Interviewer: What surface does this minibinder cover?

Designer: A mostly helical patch on a four-helix bundle copper-binding protein from Nitrospirota, with the binder's second and third helices lying against it. Structures and outcomes alike are computed here, not measured.

Interviewer: The target sequence is: MHQTQQQLSQEMKDCIAACYACAQICNQCSDSMIGLPGAQVEMMQRCIRLCRECADICLQSAAWMSRVSELSERICQLCVDVCDLCAEECARHAQHHALCGPCGQECRRCADACRRMAMAKAA

The starting binder is: GLTPAEKLARLLVAMRGARNLAELKRYLNQFVAIWFEYVRKKDAGESTDEENAEFQRLMLEFAKDHDKRFMELEAQ

Computed backbone of the complex, before any changes:
């Protein structure tokens, strides 16, 4: 721990909020796909996996940032990579699976916020 | 003006009546725009917990009915 009293910058608070919002919509989106008819759910397999992985990494990133972990920037870089992949995959399905619209857009917003967090320490 | 939940409620009624994929796509685009408004207001603290909960309920209902309608219209 770097300090006994921890303070979150506005940028960190914004990133944490984006991560929680992203995790929520990603879990809602992936869960909505499980009940699809067989051929459709097969087409959505990669999207389901990425949404679940994105939700997981977003929740973990938020937790580490909330504790001002010295590893926050490193986990945020992984979060960026997963969110970018998830957003790209959601875009492929947005017209036939409506939740992929909000989900993909939230993944993009979260990736942008985490990108700023990963770059801030390098400066 | 209307809250994002009120806008989505009206959109849901309209979307259920979509007659072809072009109409459905226009409603989907409006849905995404209303989602952005909802997120912005929620993050700014400009909406109540009740409004946010209602939006979530309507969002899931919209998505379910949209996806069902999409399959119906695509099969025509």
């Amino acid at each position: 721990m770097h300090q006994t009293q921890q303070q979150l910058s506005q940028e960190m608070k914004d990133c944490i909020a984006a991560c929680y919002a992203c995790a929520q919509i990603c879990n809602q989106c992936s869960d909505s796909m499980i009940g699809l008819p067989g051929a459709q759910v097969e087409m959505m397999q990669r999207c389901i996996r990425l949404c679940r992985e994105c939700a997981d990494i977003c929740l973990q990133s938020a937790a580490w940032m909330s504790r001002v972990s010295e590893l926050s920037e490193r986990i945020c870089q992984l979060c960026v990579d997963v969110c970018d992949l998830c957003a790209e995959e959601c875009a492929r399905h947005a017209q036939h699976h409506a939740l992929c619209g909000p989900c993909g857009q939230e993944c993009r917003r979260c990736a942008d916020a985490c990108r700023r967090m990963a770059m801030a320490k390098a400066a | 003006g209307l809250t994002p939940a009120e806008k989505l409620a009206r959109l849901l009624v309209a979307m259920r009546g979509a007659r072809n994929l072009a109409e459905l796509k226009r409603y989907l685009n409006q849905f995404v725009a209303i989602w952005f408004e909802y997120v912005r207001k929620k993050d700014a603290g400009e909406s109540t917990d009740e409004e946010n909960a209602e939006f979530q309920r309507l969002m899931l209902e919209f998505a379910k009915d949209h996806d069902k309608r999409f399959m119906e219209l695509e099969a025509q």

Each mutant is built on the incumbent, the best design so far, and compared with it. What does Asp67Leu do?

Designer: Binder Asp67, in helix three, rests against the target's loop residue His97 and hydrogen-bonds to it and to the Ala98 backbone. The mutant is predicted to bind far more weakly. No reliable placement emerges, perhaps because leucine cannot make those bonds.

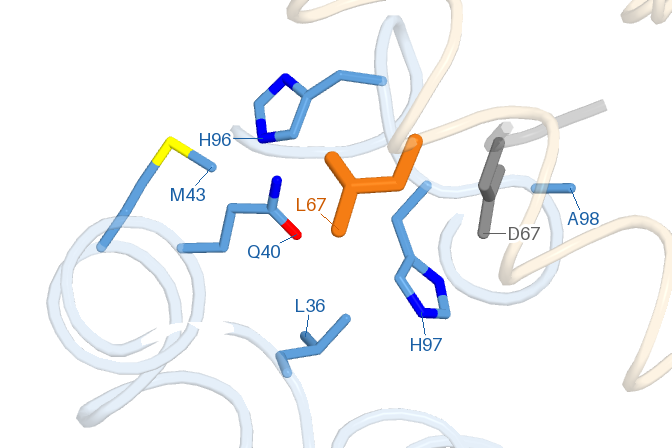
Asp67Leu near target His97 and Ala98, with the old side chain gray, the new one orange and target residues blue. Only one of the repeated predictions is pictured each time, with dashes for its possible hydrogen bonds; some don't hold up in repeat predictions, and the text doesn't count them.

Interviewer: And Leu28Ala?

Designer: Binder Leu28, in helix two, lies against target Gln95 and Ala98. The change is computed to be favorable and joins the incumbent. Alanine makes no lasting contact, but binder Val32 now meets target Pro102, and binder Phe36 meets Arg109. Less bulk may let the helix settle closer.

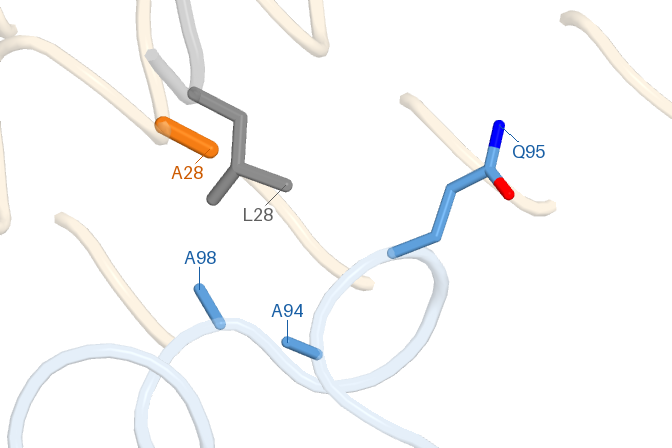
Leu28Ala beside target Gln95 and Ala98.

Interviewer: What about Phe31Trp with Lys42Met?

Designer: Both are in helix two, where Phe31 covers target Ala98 and Pro102 and Lys42 has no consistent partner. The pair scores far below the incumbent. Tryptophan keeps Pro102 and hydrogen-bonds to the Ala98 backbone, while methionine stays unengaged. The larger ring may fit poorly, but the two effects cannot be separated.

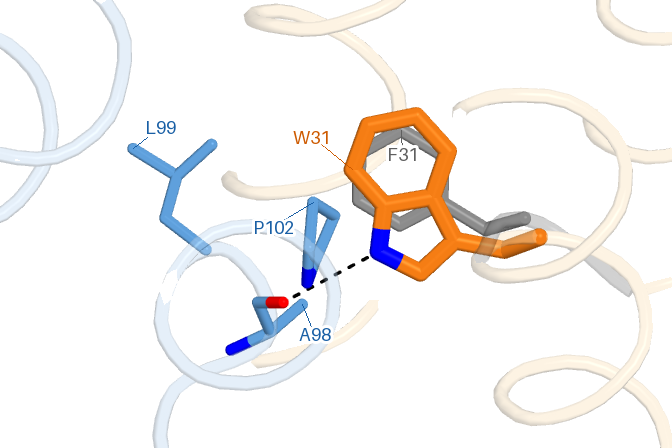
Phe31Trp with target Ala98, Leu99 and Pro102.

Interviewer: How does Asp43Ile fare?

Designer: Asp43, in helix two, forms a salt bridge with target Arg109. Replacing it is predicted to destabilize the complex greatly. Isoleucine touches target Ala17 and binder Lys42 bonds to Gln24, but Val32 leaves Pro102. Those gains apparently cannot replace the charge pair.

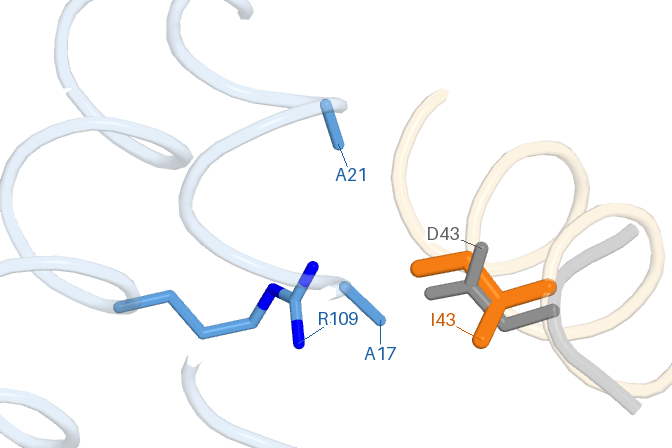
Asp43Ile among target Ala17, Ala21 and Arg109.

Interviewer: What happens with Asp67Tyr?

Designer: This replaces the aspartate bonded to target His97 and Ala98, and gives a much poorer predicted binder. Tyrosine lies against target Pro37 and Gln40, hydrogen-bonding to the latter. The ring seems too large for the original spot, and new contacts elsewhere do not compensate.

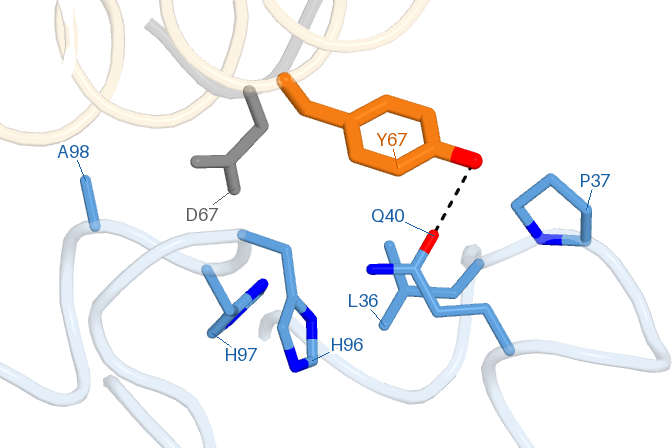
Asp67Tyr with target Pro37, Gln40, His97 and Ala98.

Interviewer: And Phe31Leu together with Trp35Phe?

Designer: Phe31 sits on target Ala98 and Pro102, and Trp35, a turn along, on Ile25 and Pro102. The mutant scores about level with the incumbent, which stays. Leucine keeps only Pro102, but binder Phe62 picks up Ala98, and the new Phe35 retains the tryptophan's partners and adds Glu106. Smaller hydrophobic residues seem able to cover this patch together.

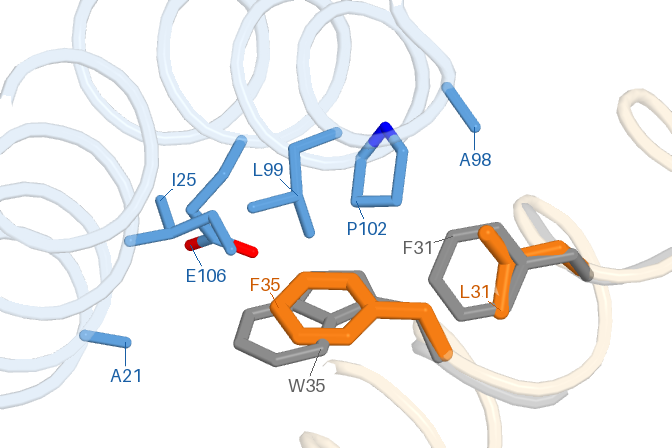
Phe31Leu and Trp35Phe around target Ile25, Ala98, Pro102 and Glu106.

Interviewer: What does Phe70Lys do?

Designer: Phe70, in helix three, leans on target Gln95 and His96 in the incumbent. Predicted binding is far weaker with lysine. It reaches the same residues, so the contacts alone do not explain this. A flat ring may suit that surface better than a flexible, charged chain.

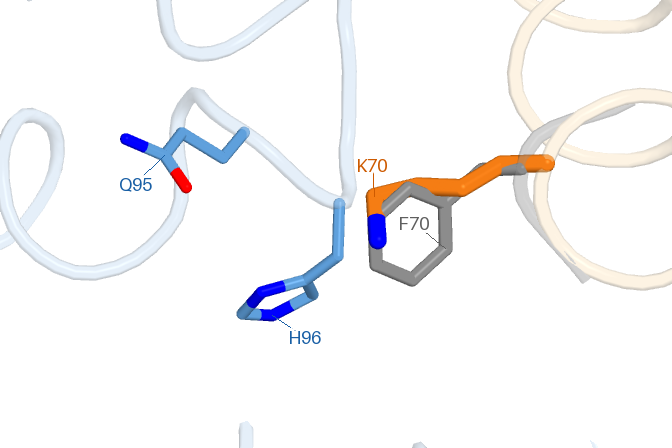
Phe70Lys against target Gln95 and His96.

Interviewer: How about Phe31Leu with Ala63Asp?

Designer: Phe31 contacts target Ala98 and Pro102, while Ala63, in helix three, nestles against Leu99. The combination is computed to be unfavorable. Leucine again loses Ala98. Aspartate hydrogen-bonds to the Ala98 and Leu99 backbone and other contacts appear, but the Asp43 salt bridge disappears. Burying a charge beside Leu99 may be costly, though that change is not tested alone.

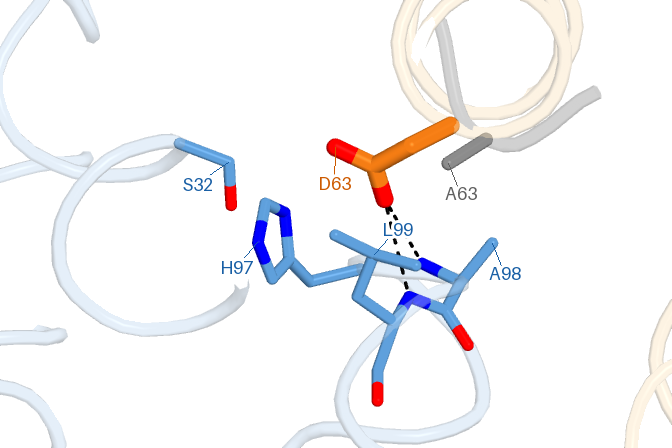
Ala63Asp near target Ala98 and Leu99.

Interviewer: And Asp67Asn with Phe70Glu?

Designer: Asp67 holds target His97 and Ala98, and Phe70 covers Gln95 and His96. This mutant scores far below the incumbent. Its placement is too uncertain to read contacts from. Losing the aspartate's charge, the ring or both could be responsible.

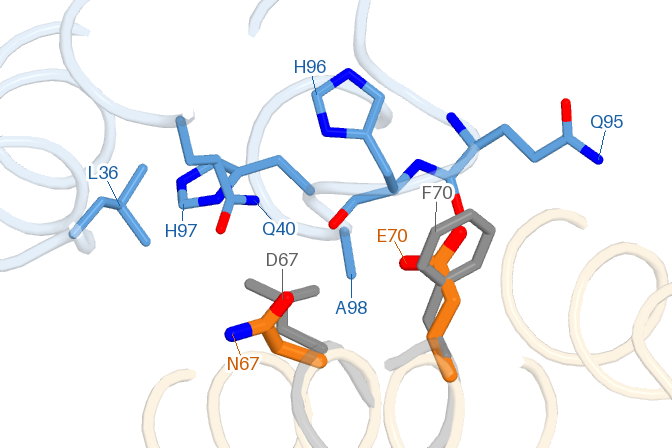
Asp67Asn and Phe70Glu laid onto the incumbent's pose, near target Gln95, His96, His97 and Ala98.

Interviewer: What about Phe70Leu?

Designer: It swaps the ring on target Gln95 and His96 for a branched hydrophobic group, and is predicted to destabilize the complex severely. Leucine touches only His96. Taken with the lysine result, this suggests that the broad aromatic face matters, beyond hydrophobicity alone.

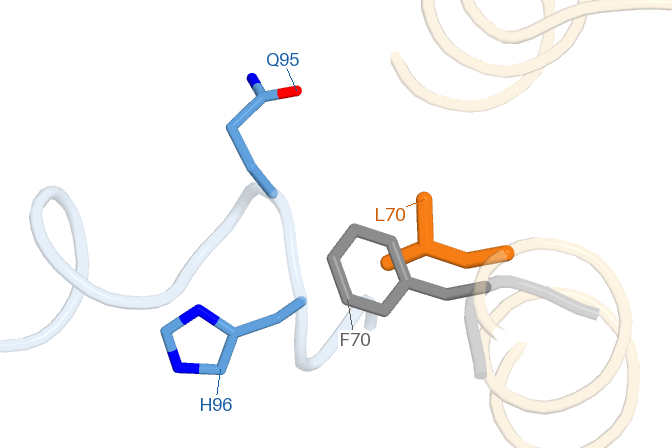
Phe70Leu beside target Gln95 and His96.

Interviewer: How do Gln56Lys and Met59Ser fare together?

Designer: In helix three, Gln56 hydrogen-bonds to target Gln28, and Met59 spans Ile25 and Leu99. The result is a far poorer predicted binder. Lysine only grazes Gln24 and serine only grazes Leu99, while binder Val32 and Phe36 also lose contacts. Some form elsewhere, but the lost bond and hydrophobic cover probably outweigh them, in unknown shares.

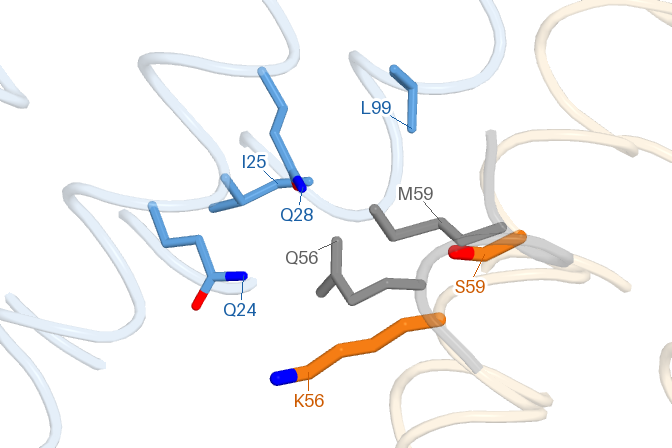
Gln56Lys and Met59Ser with target Gln24, Ile25, Gln28 and Leu99.

Interviewer: And Asp67Glu?

Designer: That lengthens the acid bonded to target His97 and Ala98 by one carbon. It is computed to be strongly unfavorable. Glutamate loses those bonds and just brushes target Leu36 and Gln40, and binder Phe70 slips off Gln95. Charge alone seems insufficient without the aspartate's short reach.

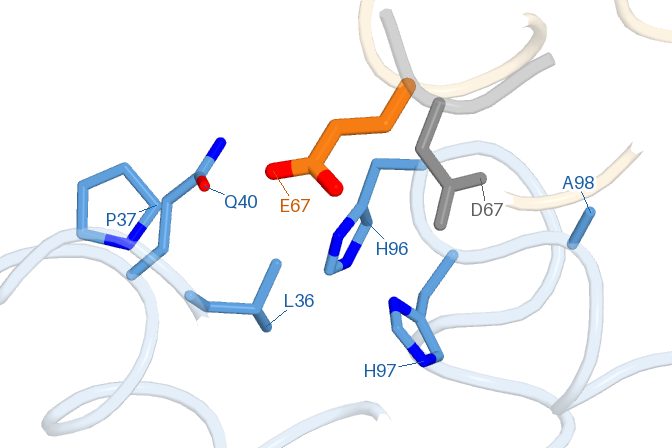
Asp67Glu among target Leu36, Gln40, His97 and Ala98.

Interviewer: What does Met59Thr do?

Designer: Met59 lies across target Ile25 and Leu99, and the mutant is predicted to bind more weakly. Threonine hardly reaches Leu99 and misses Ile25. Binder Phe31 picks up Leu99, while Phe36 loses Arg109. Like serine, threonine is probably too short and polar for this hydrophobic spot.

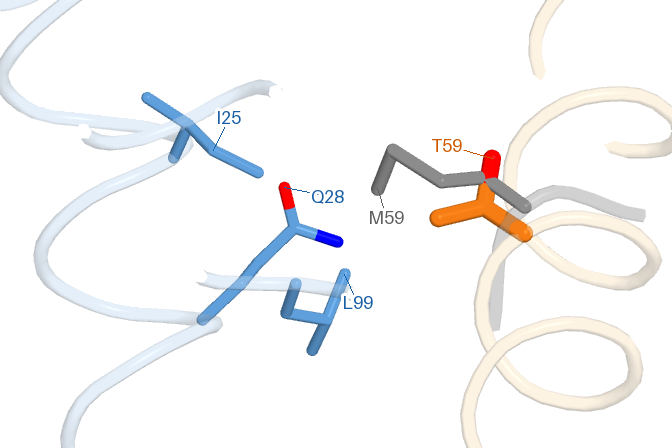
Met59Thr near target Ile25 and Leu99.

Interviewer: How about Phe36Tyr?

Designer: In the incumbent, Phe36 of helix two touches target Gln105, Glu106 and Arg109. Predicted binding is essentially unchanged, so the incumbent stands. Tyrosine keeps only Gln105, and Val32 leaves Pro102, which suggests that the lost contacts contribute little.

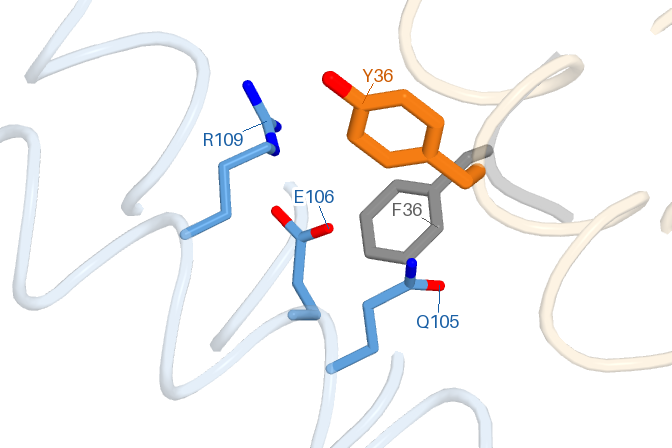
Phe36Tyr with target Gln105, Glu106 and Arg109.

Interviewer: And Asp43Gly with Asp67Gln?

Designer: Asp43 pairs with target Arg109, and Asp67 with His97 and Ala98. Changing both is predicted to destabilize the complex greatly. Glycine has no steady partner, while glutamine turns to target Leu36 and hydrogen-bonds to Gln40. Either loss could suffice, judging by the single changes at these positions.

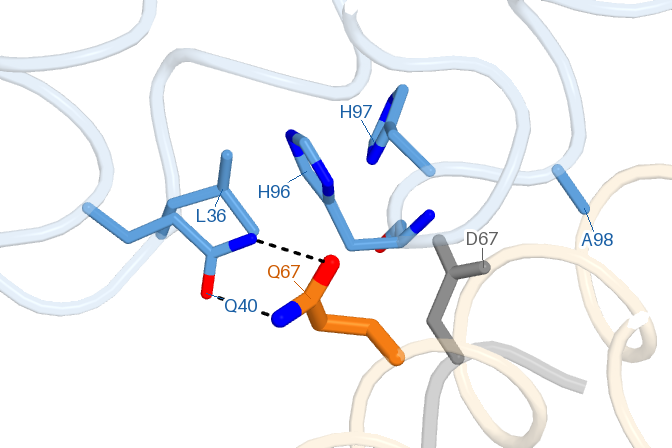
Asp67Gln with target Leu36, Gln40, His97 and Ala98.

Interviewer: What about Phe36Met with Leu60Gln?

Designer: Phe36 meets target Gln105, Glu106 and Arg109, while Leu60, in helix three, only skims Gln28 and Leu99. The mutant is predicted to bind more tightly and becomes the incumbent. Methionine keeps just Gln105, glutamine skims the same residues as leucine, and Val32 leaves Pro102. The contacts do not explain the gain, and neither change can take the credit alone.

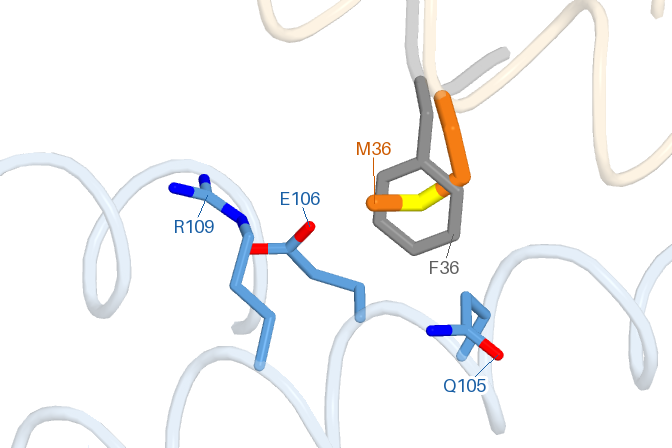
Phe36Met beside target Gln105, Glu106 and Arg109.

Interviewer: How does Lys25Leu fare?

Designer: Binder Lys25, in helix two, rests along target Gln95. Leucine there scores below the incumbent. It scarcely reaches Gln95, so lysine's length and polar tip may suit this neighbor better.

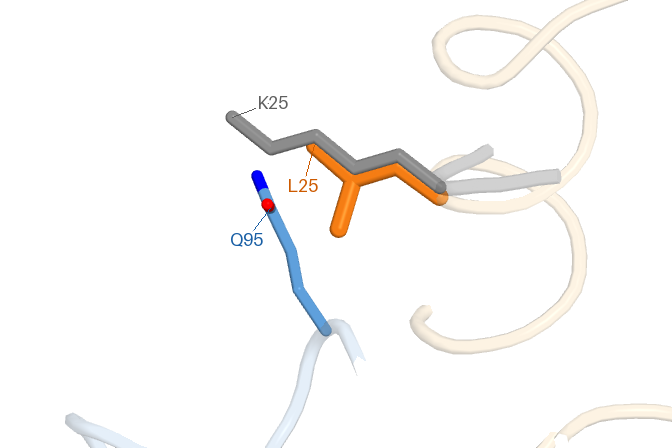
Lys25Leu near target Gln95.

Interviewer: And Asn29Gln with His66Asn?

Designer: Asn29, in helix two, has no regular target contact, while His66, in helix three, sits against target Ala98. The pair makes a poorer predicted binder. Glutamine stays free and asparagine still touches Ala98, so the contacts give no clear reason. The histidine ring may offer a better surface, but its change is not isolated.

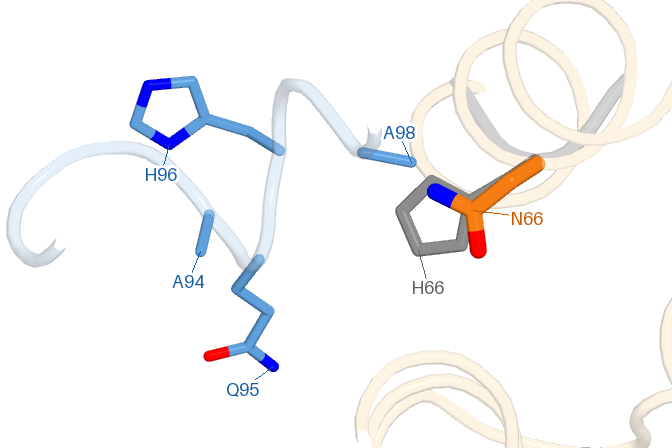
His66Asn with target Gln95, His96 and Ala98.

Interviewer: Which design is best overall?

Designer: The one carrying Leu28Ala, Phe36Met and Leu60Gln. It has a confidently modelled interface and is predicted to bind far more tightly than the start.

Its sequence is: GLTPAEKLARLLVAMRGARNLAELKRYANQFVAIWMEYVRKKDAGESTDEENAEFQRLMQEFAKDHDKRFMELEAQ

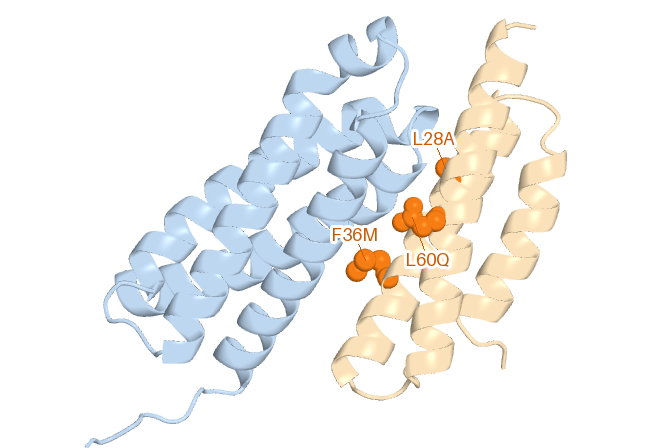
The whole final complex, with the target pale blue, the binder pale orange and side chains that differ from the start as orange spheres.

Interviewer: So what does this target want from a binder?

Designer: The predictions favor hydrophobic cover over target Ile25, Ala98, Leu99 and Pro102, supplied by binder Phe31, Trp35, a long Met59 and a small Ala63. Leucine at 31 with phenylalanine at 35 is tolerated. Around that core they favor precise partners: Asp67 for target His97 and the Ala98 backbone, Asp43 for Arg109, and an aromatic Phe70 against Gln95 and His96. Binder Lys25 is worth keeping, as are Gln56 and His66, though those two are changed only in pairs.

They also favor alanine over leucine at binder position 28, and Met36 together with Gln60. They disfavor replacing either aspartate, even with glutamate at 67, removing the ring at 70, or shortening Met59 to a polar residue. Extra bulk at 31 and a charge at 63 are suspect, on paired evidence only. New contacts elsewhere do not make up for losing the main anchors in these models.